Q: A phenylalanine on this target, a phage tail assembly protein from Escherichia coli, lies against the first helix of an 80-residue minibinder. What else makes up the site, given these sequences?

Target: MGSKESPDVIRLITPVVRDSETIKSVKIGPLARQAGSLRGLSLVELYGMKFDSLLTYLSRVTEPHLKESELKAMDARDFSALANAAVNFYVGGASTKPNGEETDG

Starting binder: SNEEDAEFVSRLLNETHDKAMEIVRNARRLGADTARRLVREVVRAALREVAGVPDSELRRALTRMVRQFQRFAFAAIAAQ

The two are predicted to dock like this:
Amino acid sequence: MGSKESPDVIRLITPVVRDSETIKSVKIGPLARQAGSLRGLSLVELYGMKFDSLLTYLSRVTEPHLKESELKAMDARDFSALANAAVNFYVGGASTKPNGEETDG
Amino acid sequence: SNEEDAEFVSRLLNETHDKAMEIVRNARRLGADTARRLVREVVRAALREVAGVPDSELRRALTRMVRQFQRFAFAAIAAQ
Repeated sequence: MGSKESPDVIRLITPVVRDSETIKSVKIGPLARQAGSLRGLSLVELYGMKFDSLLTYLSRVTEPHLKESELKAMDARDFSALANAAVNFYVGGASTKPNGEETDG
Repeated sequence: SNEEDAEFVSRLLNETHDKAMEIVRNARRLGADTARRLVREVVRAALREVAGVPDSELRRALTRMVRQFQRFAFAAIAAQ
């Protein structure tokens, strides 16, 4: 594995243990860019860091997919890191520049 | 414990969100300055609870989340 993990990969302080595997790292996957991942969720709640909305969203966009029960039970530091990664990915990369036509007129 | 920390994070984030967003939803009636002051009080209470968290990594992560939420709430008030 070397030391070249992507910046959007979170190494879990407490791995998620399943019957046949142990998940030691989680990333925010490409589904985070798809509007369908937001179905039934309020953007206001998600950007406002509401726990229940973060829980549902993270279960959809993490790779590997984590179950809501696993996310609810995980180390709080790991949850916070994933939540920050998910929200910063979406918000921090959007609309930081002015309107795109500004340079033309 | 892990369970106690998880319950704390869940309660902190849900309660802080719900209290502040009720203020934001009423910002036209309250006035923007009043709404911001009340949101600031909610955030301050949350950060006081976070300051009591002994694990520094968790404390820093929660502080970032609460401060990002404050920025979001203030932007939402300004958009009213």

A: Besides that residue, Phe51, binder helix 1 meets the target's Val44, Lys50 and Phe79, among others. Binder helix 3 covers a surface that includes target Gly48, Met49, Ala76 and Arg77. Every structure and outcome here comes from computed models of the complex, with nothing measured.

Q: Would the binder mutation Met65Gln tighten or loosen the grip on the target?

A: Loosen it, by prediction. Met65, on binder helix 3, rests against target Met49, Ser80 and Asn84. With glutamine the binder has no reliable placement, which suggests that a polar amide replaces the greasy thioether poorly.

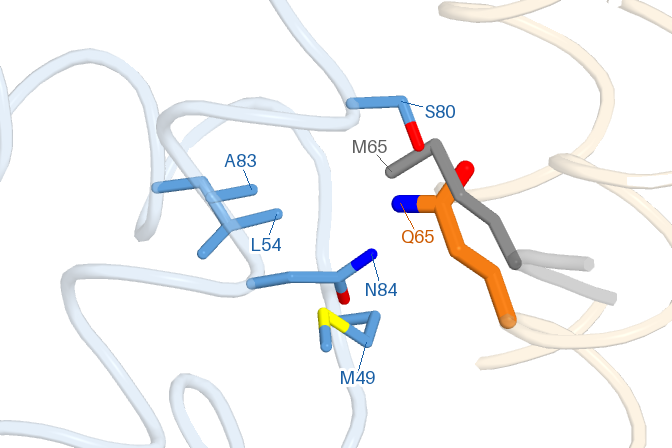
Met65Gln is shown with the old side chain in gray, the new one in orange, and target residues including Met49, Ser80 and Asn84 in blue. Only one of the repeated predictions is pictured each time, with dashes for its possible hydrogen bonds; a bond that most other predictions lack is treated as absent in the text.

Q: Does Met65Trp enhance binding?

A: No, it reduces predicted binding. Again the model cannot settle on how the chains meet. Tryptophan is hydrophobic but broad and rigid, so methionine's slim, flexible shape probably matters too.

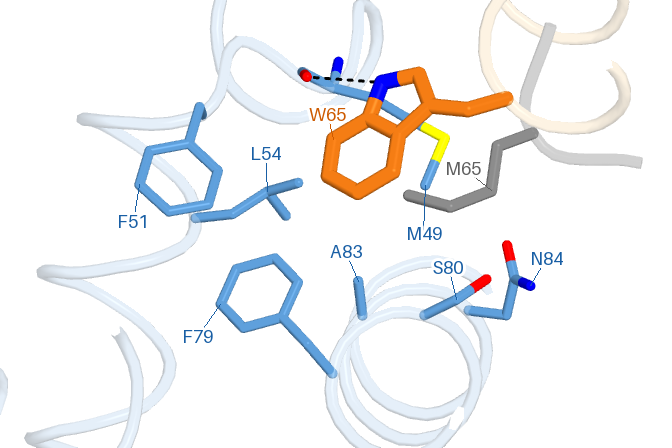
Met65Trp is shown among target Met49, Phe51, Phe79, Ser80 and Asn84.

Q: Where does the Phe72Val design land relative to the running best, still the starting binder?

A: Far above it in the predictions, so Val72 is carried forward. On binder helix 3, valine touches target Val44, Tyr47 and Gly48, as phenylalanine does. Binder Gln68 gains a hydrogen bond to the target's Tyr47 backbone and binder Val9 reaches target Phe51, though binder His17 lets go of target Gly48. The smaller side chain may let the helix seat better.

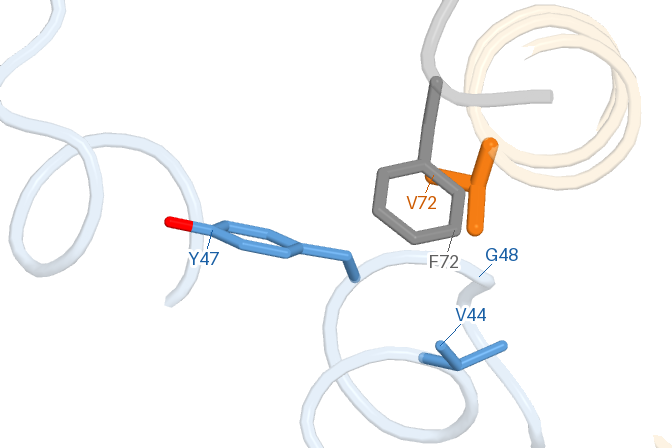
Phe72Val is shown against target Val44, Tyr47 and Gly48.

Q: Is Asn14Asp harmful or helpful?

A: Very harmful, the model suggests. Asn14, on binder helix 1, leans on target Phe51 and hydrogen-bonds to its backbone and to target Asp52. Aspartate gains a salt bridge with target Lys50 but loses the Phe51 packing and the Asp52 bonds. A likely reason is that its side chain cannot donate hydrogen bonds and brings negative charge near another acid.

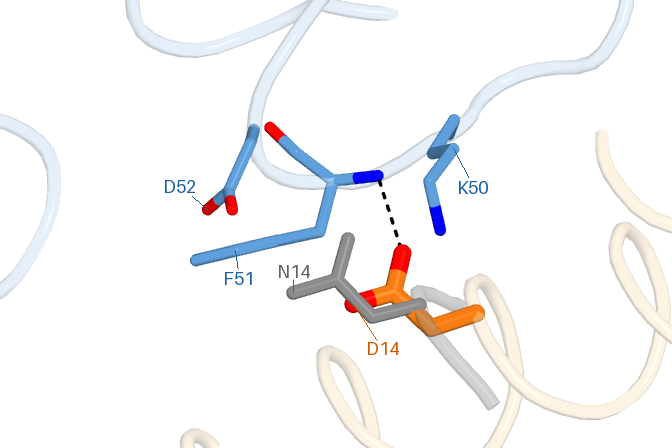
Asn14Asp is shown beside target Lys50, Phe51 and Asp52.

Q: Is the Gln68Ile design a better binder than the running best?

A: No, it is predicted to be poorer. Isoleucine keeps this helix 3 position in contact with target Met49, but it has no amide to bond with the target's Tyr47 backbone. That missing bond may be the cost.

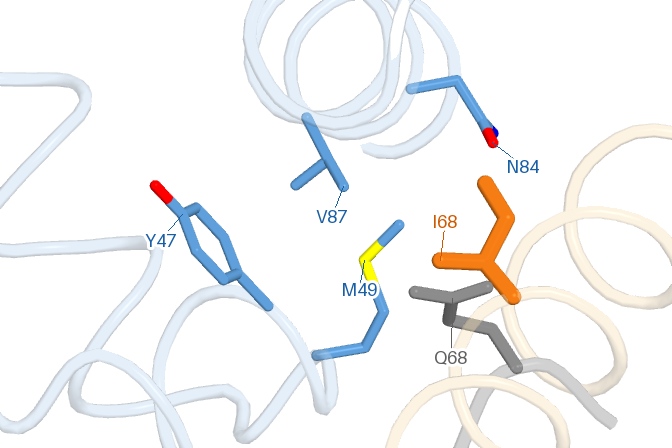
Gln68Ile is shown with target Tyr47, Met49, Asn84 and Val87.

Q: Would Leu58Lys tighten or loosen the grip?

A: Loosen it greatly, in the model. Leu58, on binder helix 3, nestles against target Ala76 and Arg77. Lysine keeps Arg77 and forms a salt bridge with target Asp75, but it leaves Ala76 and the binder shifts. The charge pair seems a poor trade for a snug nonpolar fit.

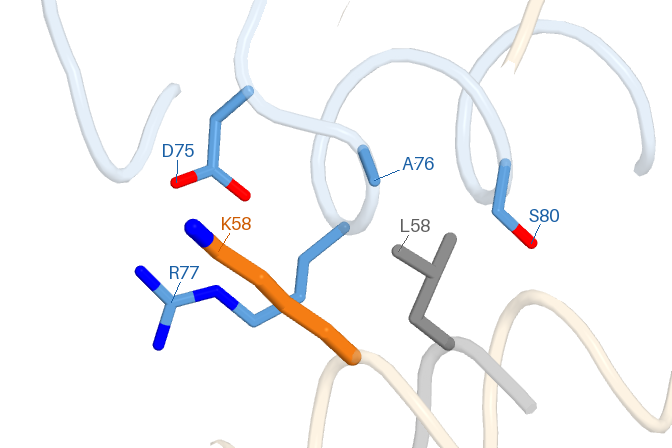
Leu58Lys is shown near target Asp75, Ala76, Arg77 and Ser80.

Q: Does Leu58Gln enhance binding?

A: No, predicted binding falls sharply. Glutamine also stays against target Arg77 while losing target Ala76. Since it is neutral, the shared problem looks like the loss of leucine's hydrophobic packing more than added charge.

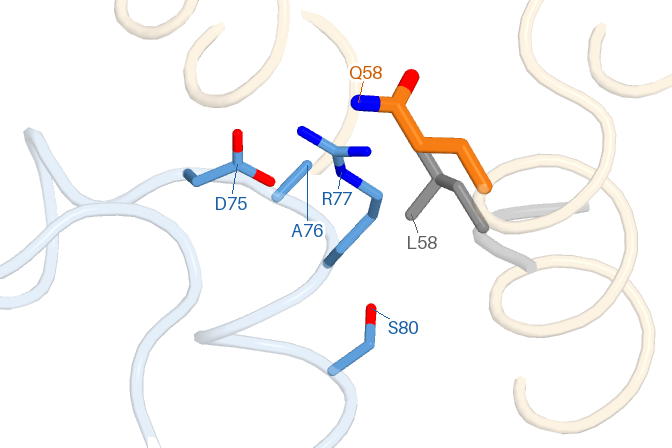
Leu58Gln is shown near target Asp75, Ala76, Arg77 and Ser80.

Q: Where does Asp55Pro land relative to the running best?

A: Far below it, as computed. Asp55 sits in a binder loop and forms a salt bridge with target Arg77, while the proline design gives no trustworthy complex. Proline removes the charge and constrains the backbone, and either could be responsible.

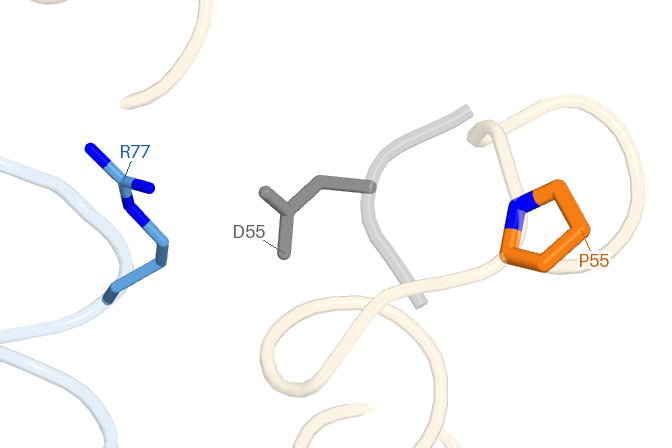
Asp55Pro is shown by target Arg77, with the variant laid onto the earlier design's pose.

Q: Is Leu13Gly harmful or helpful?

A: Severely harmful, according to the prediction. Leu13, on binder helix 1, presses against target Phe51, and with glycine the binder's position becomes uncertain. Glycine offers the ring no side chain and tends to destabilize helices, so both packing and fold may suffer.

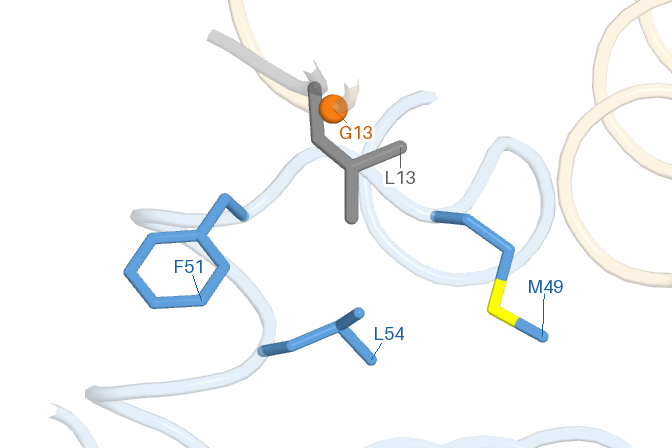
Leu13Gly is shown with target Met49, Phe51 and Leu54.

Q: Does Ala6Trp make a better binder than the running best?

A: No, a much poorer one is predicted. Ala6, on binder helix 1, only grazes target Lys72, Met74 and Ala76. Tryptophan lies against target Phe51, Lys72, Ala76 and Phe79 and bonds to the Lys72 backbone, while binder Val9 loses Phe51. The added contacts do not explain the drop, though the rigid ring may crowd its neighbors.

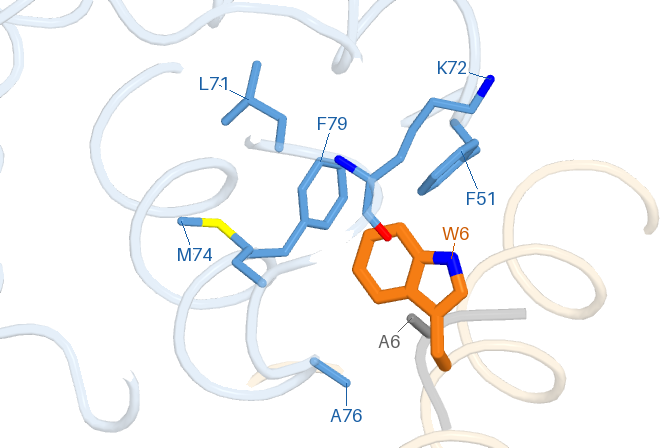
Ala6Trp is shown among target Phe51, Lys72, Met74, Ala76 and Phe79.

Q: Would Val9Ile together with Gln68Lys tighten or loosen the grip?

A: Loosen it considerably, by prediction. In the running best, binder Val9 touches target Phe51, and binder Gln68 engages target Tyr47 and Met49. The double mutant has no dependable docked arrangement, so neither mutation can be singled out.

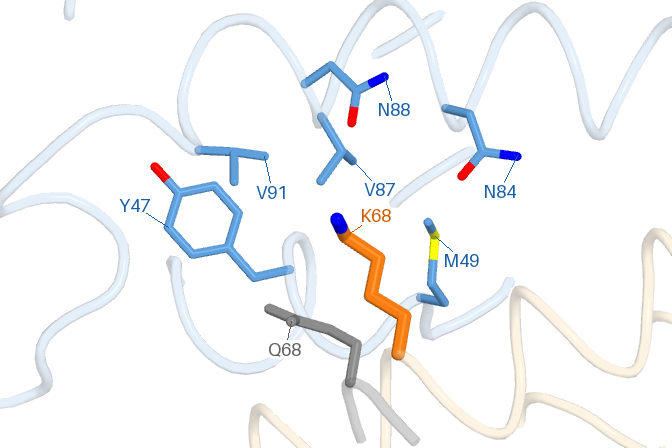
Gln68Lys is shown with target Tyr47, Met49, Asn84, Val87 and Asn88.

Q: Does Gln68Val enhance binding?

A: No, it greatly reduces modelled binding. Like isoleucine, valine keeps target Met49 but loses the bond to the target's Tyr47 backbone, which again points to the amide's value. The contacts do not show why valine fares worse.

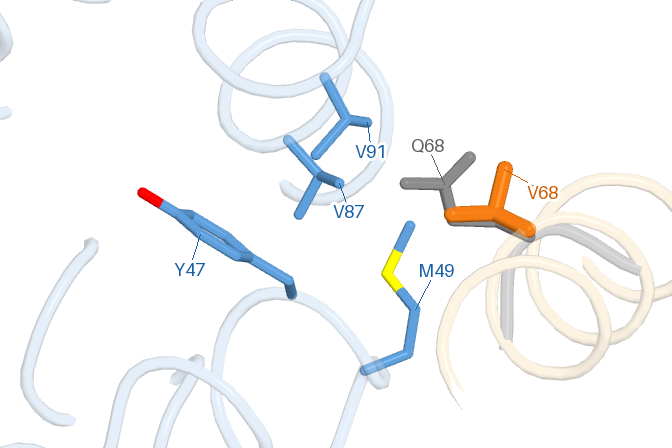
Gln68Val is shown near target Tyr47, Met49 and Val87, with the old binder laid onto the new pose.

Q: Where does a design with Ser10Tyr and Asp18Tyr land?

A: Far below the running best, as predicted. On binder helix 1, Tyr10 touches target Phe51 just as serine does, while Tyr18 gives up aspartate's salt bridge with target Lys50 and finds no lasting partner. Binder His17 also loses target Val44. The broken bridge is a plausible cause, but the mutations' effects cannot be separated.

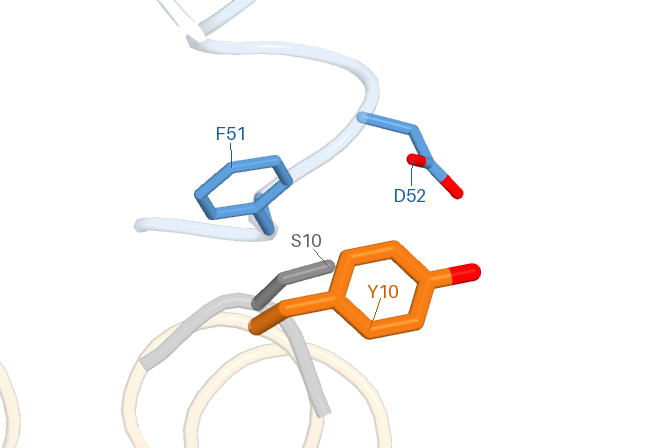
Ser10Tyr is shown beside target Phe51 and Asp52.

Q: Is Leu58Arg harmful or helpful?

A: Harmful, going by the model. Arginine pairs with target Asp75 but loses leucine's contact with target Ala76 and puts positive charge beside target Arg77. The binder shifts, and its Asp55 loses the bridge to Arg77. Binder Leu62 picks up Ala76, which may be why the penalty is milder than with lysine or glutamine.

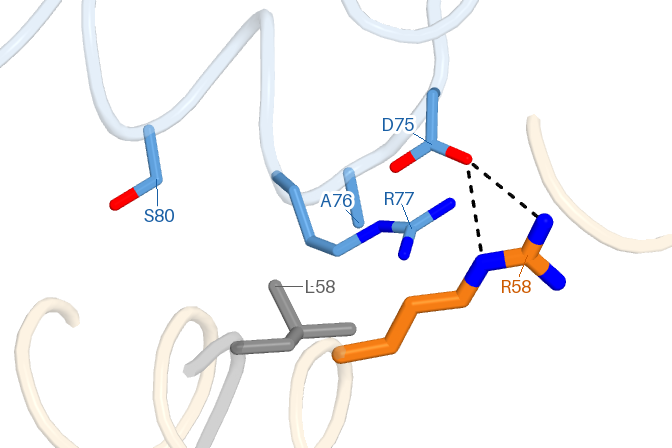
Leu58Arg is shown near target Asp75, Ala76, Arg77 and Ser80.

Q: Is the design combining Asn14Asp and Leu58Lys a better binder than the running best?

A: No, it is expected to be far poorer. No convincing complex emerges to replace the hold of binder Asn14 on target Phe51 and Asp52, or of binder Leu58 on target Ala76 and Arg77. Each mutation is damaging alone, and neither appears to rescue the other.

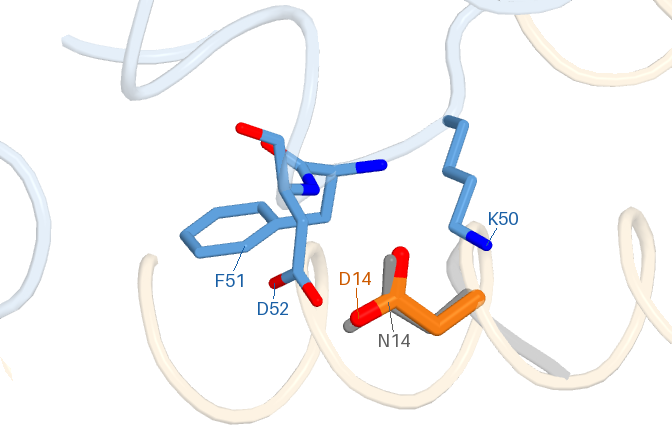
Asn14Asp is shown by target Lys50, Phe51 and Asp52, with the variant laid onto the earlier design's pose.

Q: Would Ala6Met with Glu57Ile tighten or loosen the grip?

A: Tighten it, the model says, and both join Val72 in the running best. Where alanine hardly reaches the target, Met6 settles against target Phe51, Lys72, Ala76 and Phe79. Ile57, on binder helix 3, rests on target Ile13 and Arg77, which glutamate only brushes. Binder Asn2 also gains bonds to the target backbone at Met74 and Ala76. Flexible methionine may fit where tryptophan crowds, but the credit belongs to the pair.

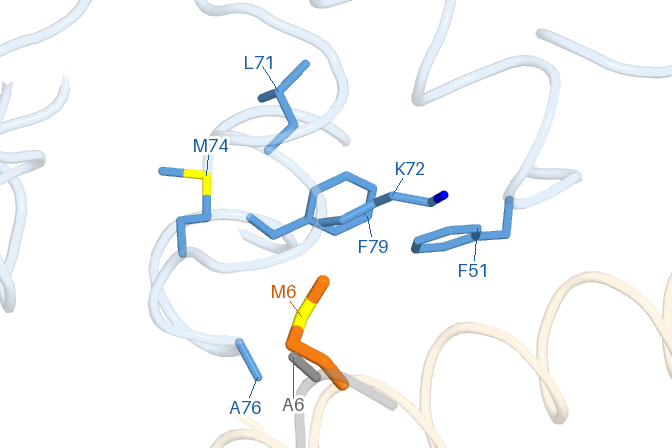
Ala6Met is shown among target Phe51, Lys72, Met74, Ala76 and Phe79.

Q: Does Phe69Gln enhance binding?

A: Yes, it enhances predicted binding and is carried forward. Phe69, on binder helix 3, simply lies over target Gly48. Glutamine hydrogen-bonds to the backbone of target Gly48 and Met49 and touches Met49, while binder His17 regains its bond to Gly48. This accessible backbone seems to suit an amide better than a ring.

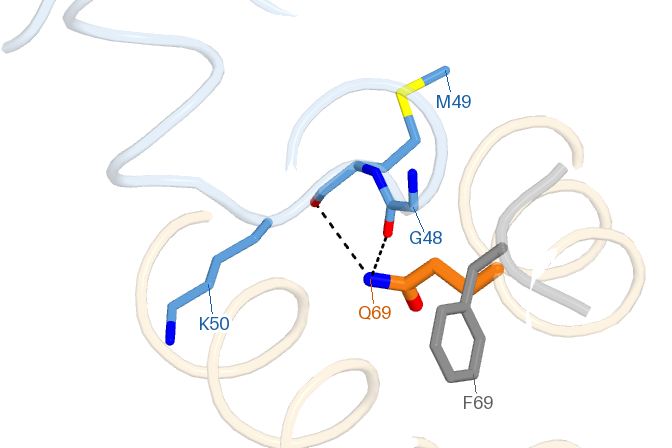
Phe69Gln is shown against target Gly48, Met49 and Lys50.

Q: Where does His17Tyr land relative to that running best?

A: On par in the predictions, so histidine stays. Either ring, on binder helix 1, contacts target Val44, Glu45 and Lys50. Tyrosine swaps the hydrogen bond to target Gly48 for packing there, while binder Asn14 and Met21 lose touch with target Lys50 and Val44, respectively. The changes seem to cancel.

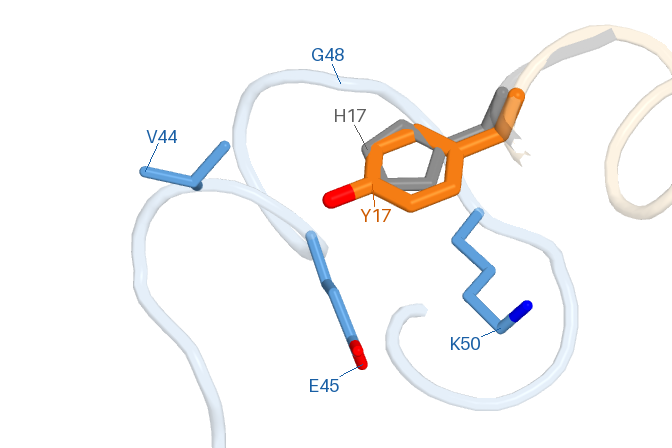
His17Tyr is shown with target Val44, Glu45, Gly48 and Lys50.

Q: Is Ala76Leu, at the binder's own position 76, harmful or helpful?

A: Neither, the model suggests, and it is not kept. The alanine, on helix 3, makes no consistent contact with the target. Leucine reaches target Val44, but binder Met21 loses that same residue, so one nonpolar contact may merely replace another.

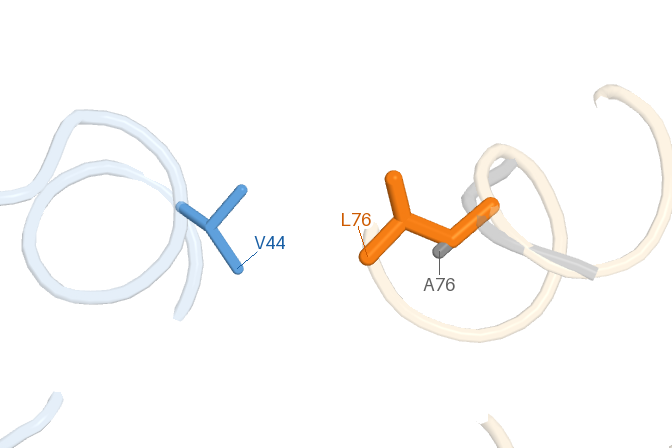
The binder mutation Ala76Leu is shown beside target Val44.

Q: Which design is best overall?

A: The one carrying Ala6Met, Glu57Ile, Phe69Gln and Phe72Val. It is predicted to be far better than the start, and its interface is modelled with confidence.

Its sequence: SNEEDMEFVSRLLNETHDKAMEIVRNARRLGADTARRLVREVVRAALREVAGVPDSILRRALTRMVRQQQRVAFAAIAAQ

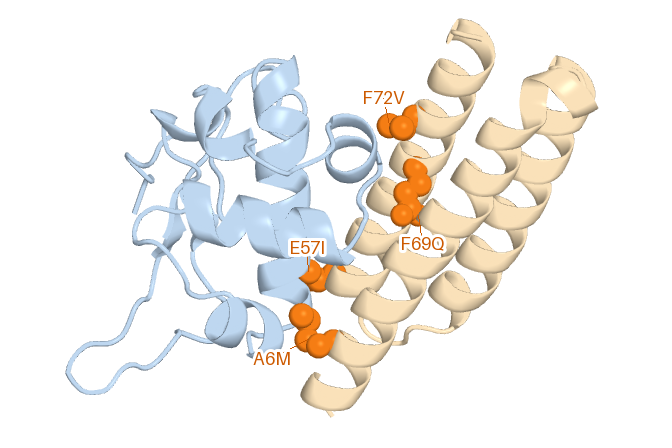
The whole final complex is shown with the target in pale blue, the binder in pale orange, and the side chains that differ from the start as orange spheres.

Q: What does this target want from a binder?

A: The predictions favor nonpolar cover for target Phe51 and Phe79, supplied by binder Met6, Val9 and Leu13, though Met6 is supported only in combination with Ile57. On binder helix 3, they favor leucine at 58 against target Ala76, flexible methionine at 65 against target Met49, and compact valine at 72 against target Tyr47 and Gly48.

Where the target offers backbone, they favor amides: binder Asn14 at target Phe51 and Asp52, and binder Gln68 and Gln69 along target Tyr47 to Met49. Binder Asp55 and Asp18 supply negative charges for target Arg77 and Lys50, although no design isolates the worth of either charge. Tyrosine at binder position 17 and leucine at 76 are tolerated without gain.

In the binder, the predictions argue against tryptophan at 6 or 65, phenylalanine at 69 or 72, polar replacements at 58 or 65, branched hydrocarbons at 68, an acid at 14, glycine at 13 and proline at 55. They favor side chains that fit the available space and preserve neighboring contacts over those that add bulk or a salt bridge at the expense of that fit.